Researcher: The target is an antitoxin from Lactobacillales.

Target sequence: MLKSQYGIFKYPDGDIRLSIKFLDENYQTLGEFFIIEVNTFYPHIYKELEAVVTGQKEESDFGGNMLNIDIGKEETEVYYQMDDESLGEPCFISTDELYKLVLEWKEMEEKMHRGEDIFPVILED

Starting antibody Fv: VH: QVQLVQSGAEVKKPGASVKVSCKASGYTFTDYVMHWVRQAPGQGLEWMGYIDSRLRLTKYNEKFRGKATMTSDTSASTAYMELSSLRSDDTAVYYCARSTPFDFSMDYWGQGTTVTVSS VL: DIVMTQSPSTLSASVGDRVTITCKASQDIYDALAWYQQKPGKAPKLLISDYNKLQSGVPSRFSGSGSGTEFTLTISSLQPDDFATYFCQQFRSAPQTFGQGTKLEIK

Modelled complex:
């Protein structure tokens, strides 16, 4: 399991959003996928991952505002949609691990909105 | 107190280029995405693309690829859009507008910069 | 590209009227829809995000509804300040696209 650290991003209007940073810097792109796309599109990302993990689909994908995932049975690729070559490298993560992280993310987001302390938390098996 | 102030109107001849600036204040520039939107005379709104200064990342509407170049200067909290090889049908009002990276509704807009291309 | 189609293109109404403007998406955009108001010579102003989230400072006579592919902006009692052009915008995927606009005029 990847080691991660959760955080809270606060906007001036009082809106709060969960953030994450993976300790392995090779997974920076995965961190941005959570911050940007899972924050925005959790129900839809969860559904596509669940469909592959449970065998309803052989493969799937999801594209959001800035990042894409290509979901295979064993492995999911996470990468930026963009034209700029200076972006971070694509991440590869087991599909089962990604599914587990998305569920963990949602639990932590709910804790954050209830005002529960999520700092410092490193969530791994 | 969030404010986006754009550079002034421009009159250009065909074949010239123009660089429009958009200076942001009242917020942390790198926490938000800057979009560019054009509006030709008497017409609707057309999204041109965005720049994310934190990620150093740009995305263009394919219609404007090669026409528009978006950059930013984070230390000056300023976004730029350059239009090249101007033609008369590039005559429009050009807006900058910000959003968060996870909600691309645009909550604050610049006042607009009119670019007029005529012989 | 996701095409956003507004109806009507022009709407004539009187002060005090209830008006509705419809926006249809060419594919499912979930709830990623915004409504803007634009007055002549001015930048657009965000009224509603996430199809029904009223922005700060926007009068409560404005409301949004819908889901998926069909969305509605409602002004419950039209005021003189509300005569303007209204645009919907999808932000589900790039390129972000706007409806063609609805011009709300005094009858």
């Amino acid at each position: 399991m990847l080691k991660s650290q959760y955080g809270i991003f606060k906007y001036p209007d009082g809106d709060i959003r969960l953030s994450i940073k993976f300790l392995d810097e090779n997974y920076q792109t995965l961190g941005e996928f959570f911050i940007i796309e899972v924050n925005t599109f959790y129900p839809h990302i969860y559904k596509e991952l669940e469909a592959v993990v449970t065998g309803q689909k052989e493969e799937s994908d999801f594209g959001g505002n800035m990042l894409n995932i290509d979901i295979g049975k064993e492995e999911t690729e996470v990468y930026y949609q963009m034209d700029d070559e200076s972006l971070g490298e694509p991440c590869f993560i087991s599909t089962d691990e990604l599914y587990k992280l998305v569920l963990e993310w949602k639990e932590m987001e709910e804790k954050m909105h209830r005002g529960e302390d999520i700092f410092p938390v490193i969530l791994e098996d | 107190q969030v404010q986006l102030v754009q550079s002034g109107a421009e009159v250009k001849k065909p074949g010239a280029s123009v660089k429009v600036s958009c200076k942001a204040s009242g917020y942390t520039f790198t926490d938000y995405v800057m979009h560019w939107v054009r509006q030709a005379p008497g017409q609707g709104l057309e999204w041109m693309g965005y720049i994310d200064s934190r990620l150093r990342l740009t995305k263009y509407n394919e219609k404007f690829r090669g026409k528009a170049t978006m950059t930013s200067d984070t230390s000056a909290s300023t976004a730029y859009m350059e239009l090249s090889s101007l033609r008369s049908d590039d005559t429009a009002v050009y807006y900058c507008a910000r959003s968060t990276p996870f909600d691309f509704s645009m909550d604050y807009w610049g006042q607009g910069t009119t670019v007029t291309v005529s012989s | 590209d996701i095409v956003m189609t507004q109806s009507p293109s022009t709407l004539s109404a009187s002060v005090g009227d209830r008006v509705t403007i419809t926006c249809k998406a060419s594919q499912d955009i979930y709830d990623a829809l915004a409504w803007y108001q634009q007055k002549p010579g001015k930048a657009p102003k965000l009224l509603i995000s996430d199809y029904n989230k009223l922005q700060s400072g926007v009068p409560s006579r404005f409301s949004g509804s819908g889901s998926g592919t069909e969305f509605t902006l409602t002004i419950s009692s039209l005021q003189p300040d509300d005569f303007a052009t209204y645009f919907c915008q999808q932000f589900r995927s790039a390129p972000q696209t706007f409806g063609q606009g609805t011009k709300l005029e005094i009858k």

Modeller: Every structure and change in binding here is computed from predicted interfaces rather than measured.

Researcher: Numbering each chain sequentially, what do heavy-chain K59Q and light-chain Y30N do?

Modeller: This candidate ranks worse than the start, which remains our template. Heavy-chain Gln59 hydrogen-bonds to target Gln81, which the lysine only grazes. Light-chain Asn30 hydrogen-bonds to target His44 but gives up the tyrosine's packing against that residue and Phe41. The lost aromatic surface may outweigh the new bonds.

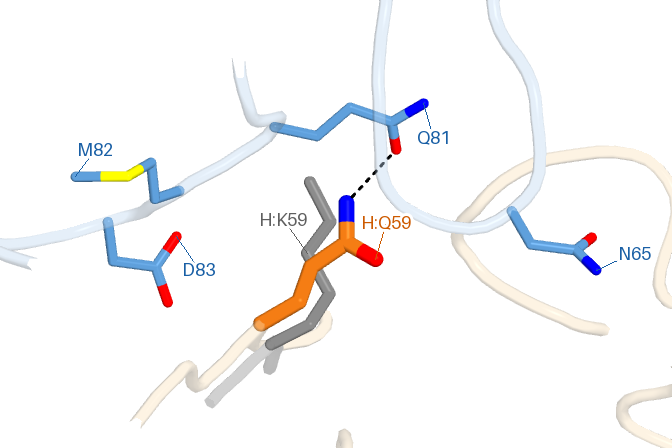
Heavy-chain K59Q is shown with the old side chain gray, the new one orange, and target Asn65, Gln81, Met82 and Asp83 blue. Dashes in these pictures mark polar contacts in a single prediction; the text counts only contacts that most of the models share.

Researcher: What about heavy-chain T100I with F104Q?

Modeller: Predicted affinity decreases sharply. In the template, heavy-chain Thr100 rests against target Tyr11, and heavy-chain Phe104 covers target Asn65 and Met66. The candidate has no reliable placement, so its contacts are unknown, but a polar glutamine plausibly suits the methionine less than a phenyl ring does.

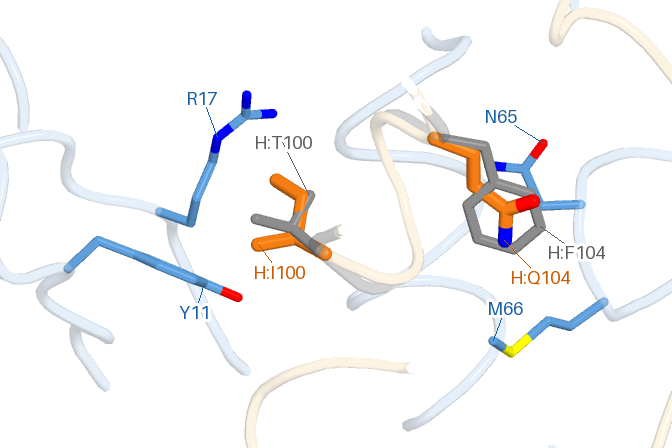
Heavy-chain T100I and F104Q are overlaid on the template's pose beside target Tyr11, Arg17, Asn65 and Met66.

Researcher: And heavy-chain P101R with light-chain A94S?

Modeller: That pair ranks far worse. Heavy-chain Pro101 lies against target Ile36 and Met66, with a backbone hydrogen bond to Asn65, while light-chain Ala94 makes no consistent contact. Removing proline might loosen the loop, but the new complex is too uncertain to show a cause.

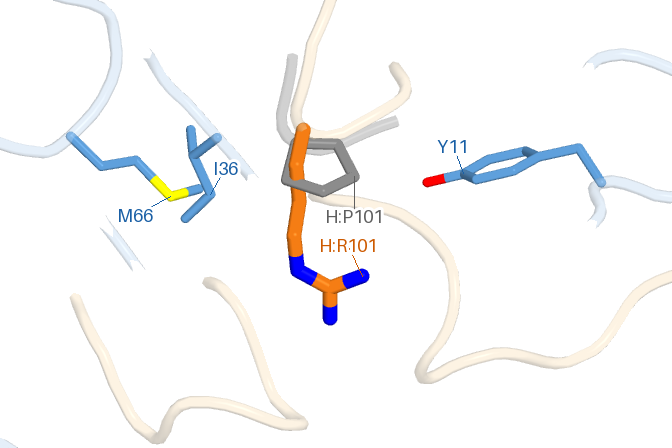
Heavy-chain P101R appears with target Tyr11, Ile36 and Met66.

Researcher: How do heavy-chain R56T and light-chain Y30Q fare?

Modeller: They are expected to hurt badly, and no dependable pose emerges. Heavy-chain Arg56 only brushes target Ser86 and Leu87. Losing the light-chain Tyr30 ring from target Phe41 and His44 again seems the likelier cause, though neither mutation is isolated.

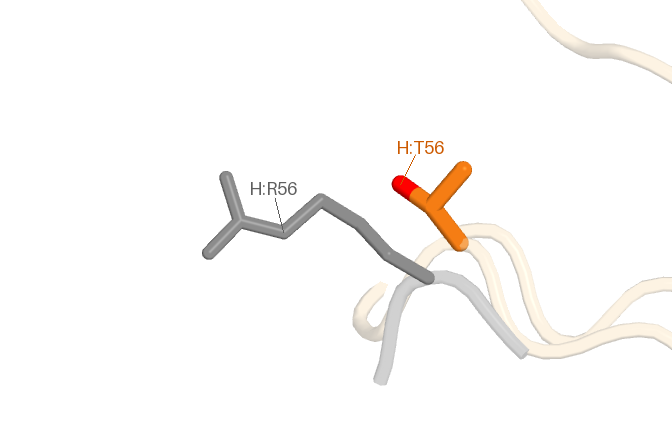
Heavy-chain R56T is overlaid on the template's pose, with no target residue near enough to draw.

Researcher: What happens with heavy-chain T58Y and K59I?

Modeller: The candidate ranks much worse. The original threonine and lysine only skim target Asp83 and Gln81, respectively, and the replacements cannot be placed with confidence. Such light contacts do not explain so large a drop.

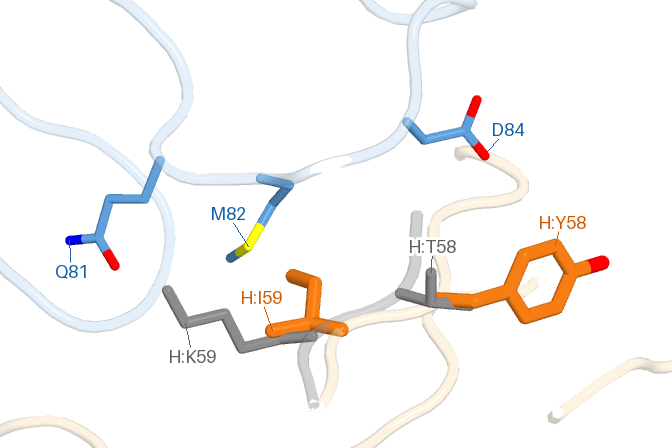
Heavy-chain T58Y and K59I are superimposed on the template's pose near target Gln81, Met82 and Asp84.

Researcher: Suppose we combine heavy-chain Y50F and light-chain R92F?

Modeller: Predicted affinity decreases steeply, leaving the binding geometry uncertain. Heavy-chain Tyr50 contacts target Met66, and phenylalanine would keep its ring. Light-chain Arg92 lies along target Phe62 and hydrogen-bonds to the backbone of Gly63. A phenyl side chain cannot make that bond, which may be the greater loss.

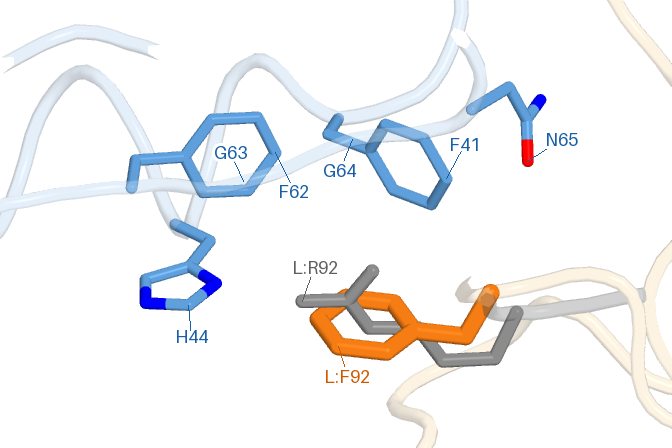
Light-chain R92F is shown among target Phe41, His44, Phe62, Gly63, Gly64 and Asn65.

Researcher: What about heavy-chain R54K and F102L?

Modeller: Together they rank far worse. Heavy-chain Arg54 forms a salt bridge with target Glu32. Heavy-chain Phe102 nestles against target Tyr11, Arg17 and Ile36, and its backbone bonds to Thr40. Lysine keeps the charge and leucine the hydrophobicity, so shape may matter at either site, though there is no trustworthy pose to check.

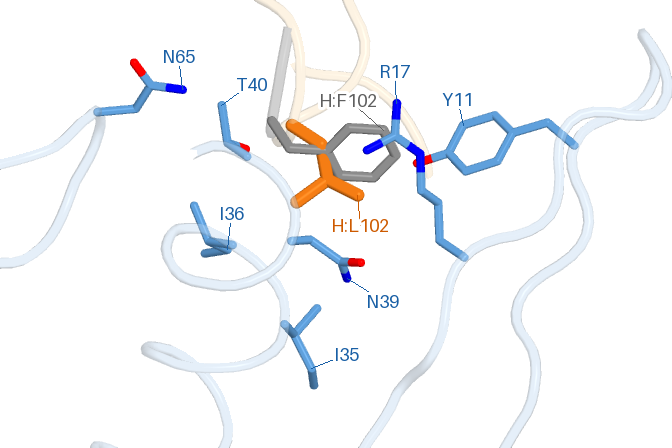
Heavy-chain F102L is overlaid on the template's pose among target residues including Tyr11, Arg17, Ile36 and Thr40.

Researcher: And heavy-chain P101R paired with F102Y?

Modeller: The ranking is about level, so the template stays. Heavy-chain Arg101 keeps the proline's contacts. Heavy-chain Tyr102 keeps the phenylalanine's, adding a hydrogen bond to target Tyr11 and a backbone bond to Asn65. Heavy-chain Arg56 also settles against target Leu87. Arginine at 101 is thus tolerated in this pairing, perhaps because the tyrosine offsets a cost.

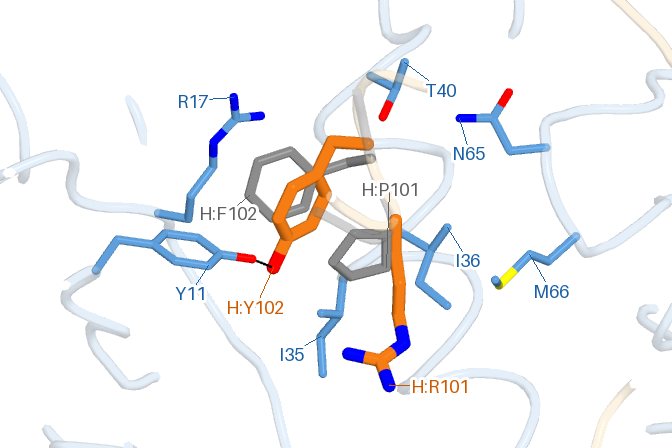
Heavy-chain P101R and F102Y appear with target residues including Tyr11, Arg17, Ile36, Asn65 and Met66.

Researcher: What if those positions take heavy-chain P101N and F102N?

Modeller: That is expected to hurt severely. The candidate finds no convincing fit. Small, polar asparagines are probably poor substitutes for the rings lying against target Tyr11, Ile36 and Met66.

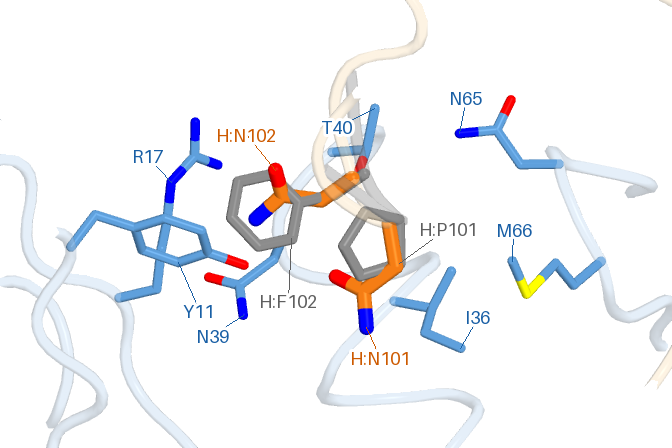
Heavy-chain P101N and F102N are laid over the template's pose near target residues including Tyr11, Ile36 and Met66.

Researcher: How about heavy-chain L57I with light-chain F91A?

Modeller: This candidate ranks better, and both mutations enter the template. Heavy-chain Ile57 meets target Tyr80, Met82 and Leu87, just as leucine does. Light-chain position 91 only grazes target Asn65 with either side chain. Isoleucine's branching may suit that hydrophobic patch, or alanine may relieve crowding, but the unchanged contacts leave the gain unexplained.

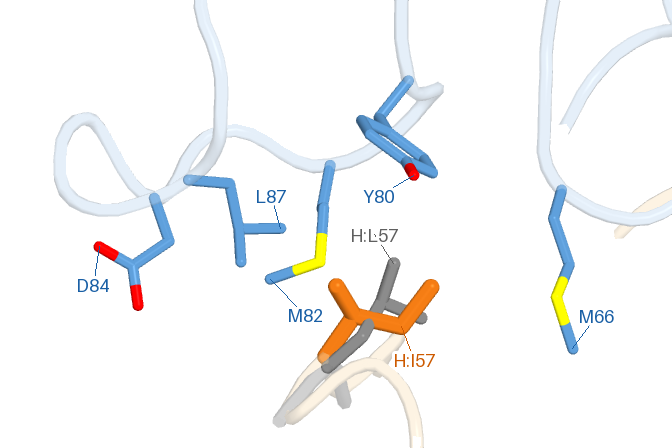
Heavy-chain L57I is shown beside target Met66, Tyr80, Met82, Asp84 and Leu87.

Researcher: From there, what do heavy-chain L55Y and I57S do?

Modeller: Predicted affinity decreases greatly, and the pose is unresolved. Heavy-chain Leu55 sits against target Glu32, where tyrosine may be too bulky. Serine at heavy-chain 57 would offer target Tyr80, Met82 and Leu87 little of the nonpolar surface that leucine or isoleucine supplies.

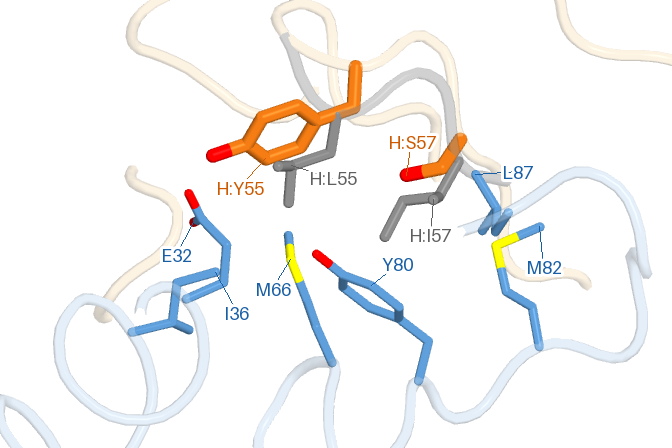
Heavy-chain L55Y and I57S are overlaid on the template's pose near target residues including Glu32, Tyr80, Met82 and Leu87.

Researcher: And heavy-chain Y50F with D52F?

Modeller: Predicted affinity increases, so both are carried forward. Both positions still contact target Met66, and heavy-chain Phe50 now reaches target Met82 too. Elsewhere, heavy-chain Asp31 gains a backbone hydrogen bond to target Tyr11, and heavy-chain Lys59 a hydrogen bond to target Gln81. Methionine sits well against aromatic rings, so a less polar surrounding plausibly helps. The result also points toward light-chain R92F as the trouble in the earlier Y50F pairing.

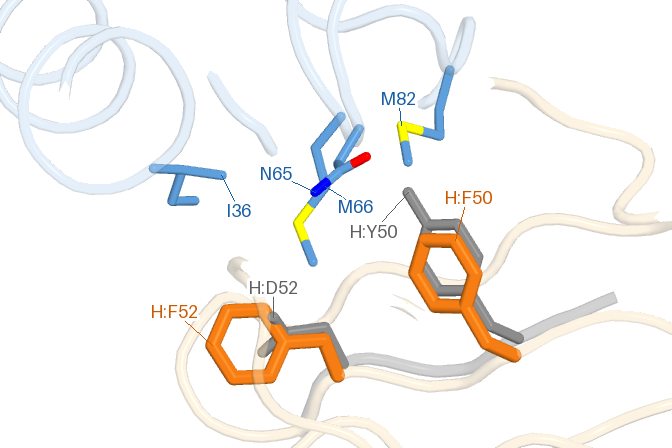
Heavy-chain Y50F and D52F appear with target Ile36, Asn65, Met66 and Met82.

Researcher: What comes of heavy-chain Y32F and light-chain Y30Q?

Modeller: They rank worse than the template. Heavy-chain Phe32 keeps the contact with target Tyr11 and adds Pro12. However, light-chain Tyr30 spans target Phe41, His44 and Phe62 in this template, and glutamine retains only His44. Once more, that aromatic patch seems to prefer a ring.

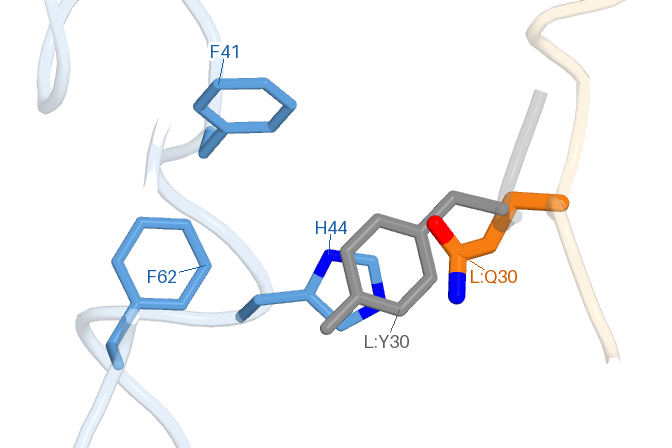
Light-chain Y30Q is shown with target Phe41, His44 and Phe62.

Researcher: How does heavy-chain F50I with light-chain R92K compare?

Modeller: It ranks far worse, and the antibody shifts on the target. Heavy-chain Ile50 keeps target Met66 but loses Met82. Light-chain Lys92 trades target Phe62 for Phe41, still bonds to Gly63, and adds a backbone-to-backbone bond with Asn65.

Heavy-chain Arg54 loses its salt bridge to target Glu32, while heavy-chain Asp31 and Ile57 leave target Phe9 and Met82, respectively. Heavy-chain Arg54 and Phe102 now touch target Phe9, and the phenylalanine also reaches target Ile35, apparently without making up the loss. Either mutation could drive the shift.

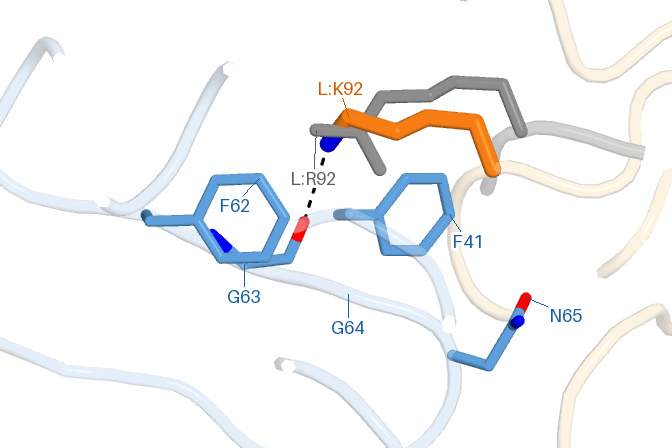
Light-chain R92K appears beside target Phe41, Phe62, Gly63, Gly64 and Asn65.

Researcher: And heavy-chain F50Y with light-chain A94S?

Modeller: Predicted affinity is essentially unchanged, and the template stands. Heavy-chain Tyr50 touches target Met66 but not Met82, and heavy-chain Lys59 loses its bond to target Gln81. Light-chain Ser94, like alanine, has no lasting contact. This hints that heavy-chain D52F matters more than Y50F, although it never appears alone.

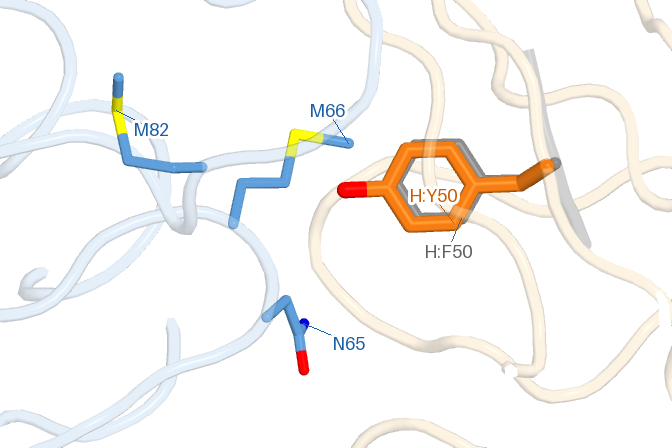
Heavy-chain F50Y is shown with target Asn65, Met66 and Met82.

Researcher: Which design comes out best overall?

Modeller: The template carrying heavy-chain Y50F, D52F and L57I with light-chain F91A. It ranks far better than the start, and its interface is predicted with confidence.

Its sequence: VH: QVQLVQSGAEVKKPGASVKVSCKASGYTFTDYVMHWVRQAPGQGLEWMGFIFSRLRITKYNEKFRGKATMTSDTSASTAYMELSSLRSDDTAVYYCARSTPFDFSMDYWGQGTTVTVSS VL: DIVMTQSPSTLSASVGDRVTITCKASQDIYDALAWYQQKPGKAPKLLISDYNKLQSGVPSRFSGSGSGTEFTLTISSLQPDDFATYFCQQARSAPQTFGQGTKLEIK

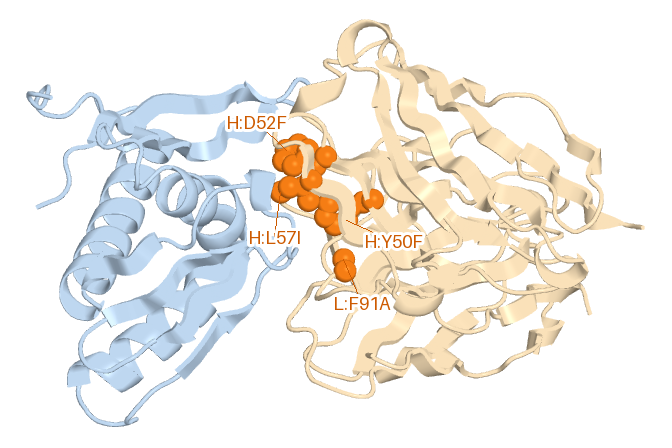
The whole final complex shows the target in pale blue and the antibody in pale orange, with side chains that differ from the start as orange spheres.

Researcher: So what does this target want from a binder?

Modeller: The predictions favor nonpolar cover for its methionines: aromatic rings at heavy-chain 50, 52 and 104 around target Met66, and a branched hydrophobic residue such as isoleucine at heavy-chain 57 against target Tyr80, Met82 and Leu87. They also favor phenylalanine or tyrosine at heavy-chain 102, facing target Tyr11, Arg17 and Ile36, and tyrosine at light-chain 30, facing target Phe41, His44 and Phe62. Arginine is the preferred polar anchor, at heavy-chain 54 for target Glu32 and at light-chain 92 for the backbone of target Gly63.

They argue against small or polar replacements at heavy-chain 57, 102 and 104 or light-chain 30, and against assuming that lysine can stand in for arginine. Extra hydrogen bonds do not necessarily raise predicted affinity. Because every candidate changes two residues, these individual preferences are inferences, most consistently supported for keeping the rings at light-chain 30 and heavy-chain 102.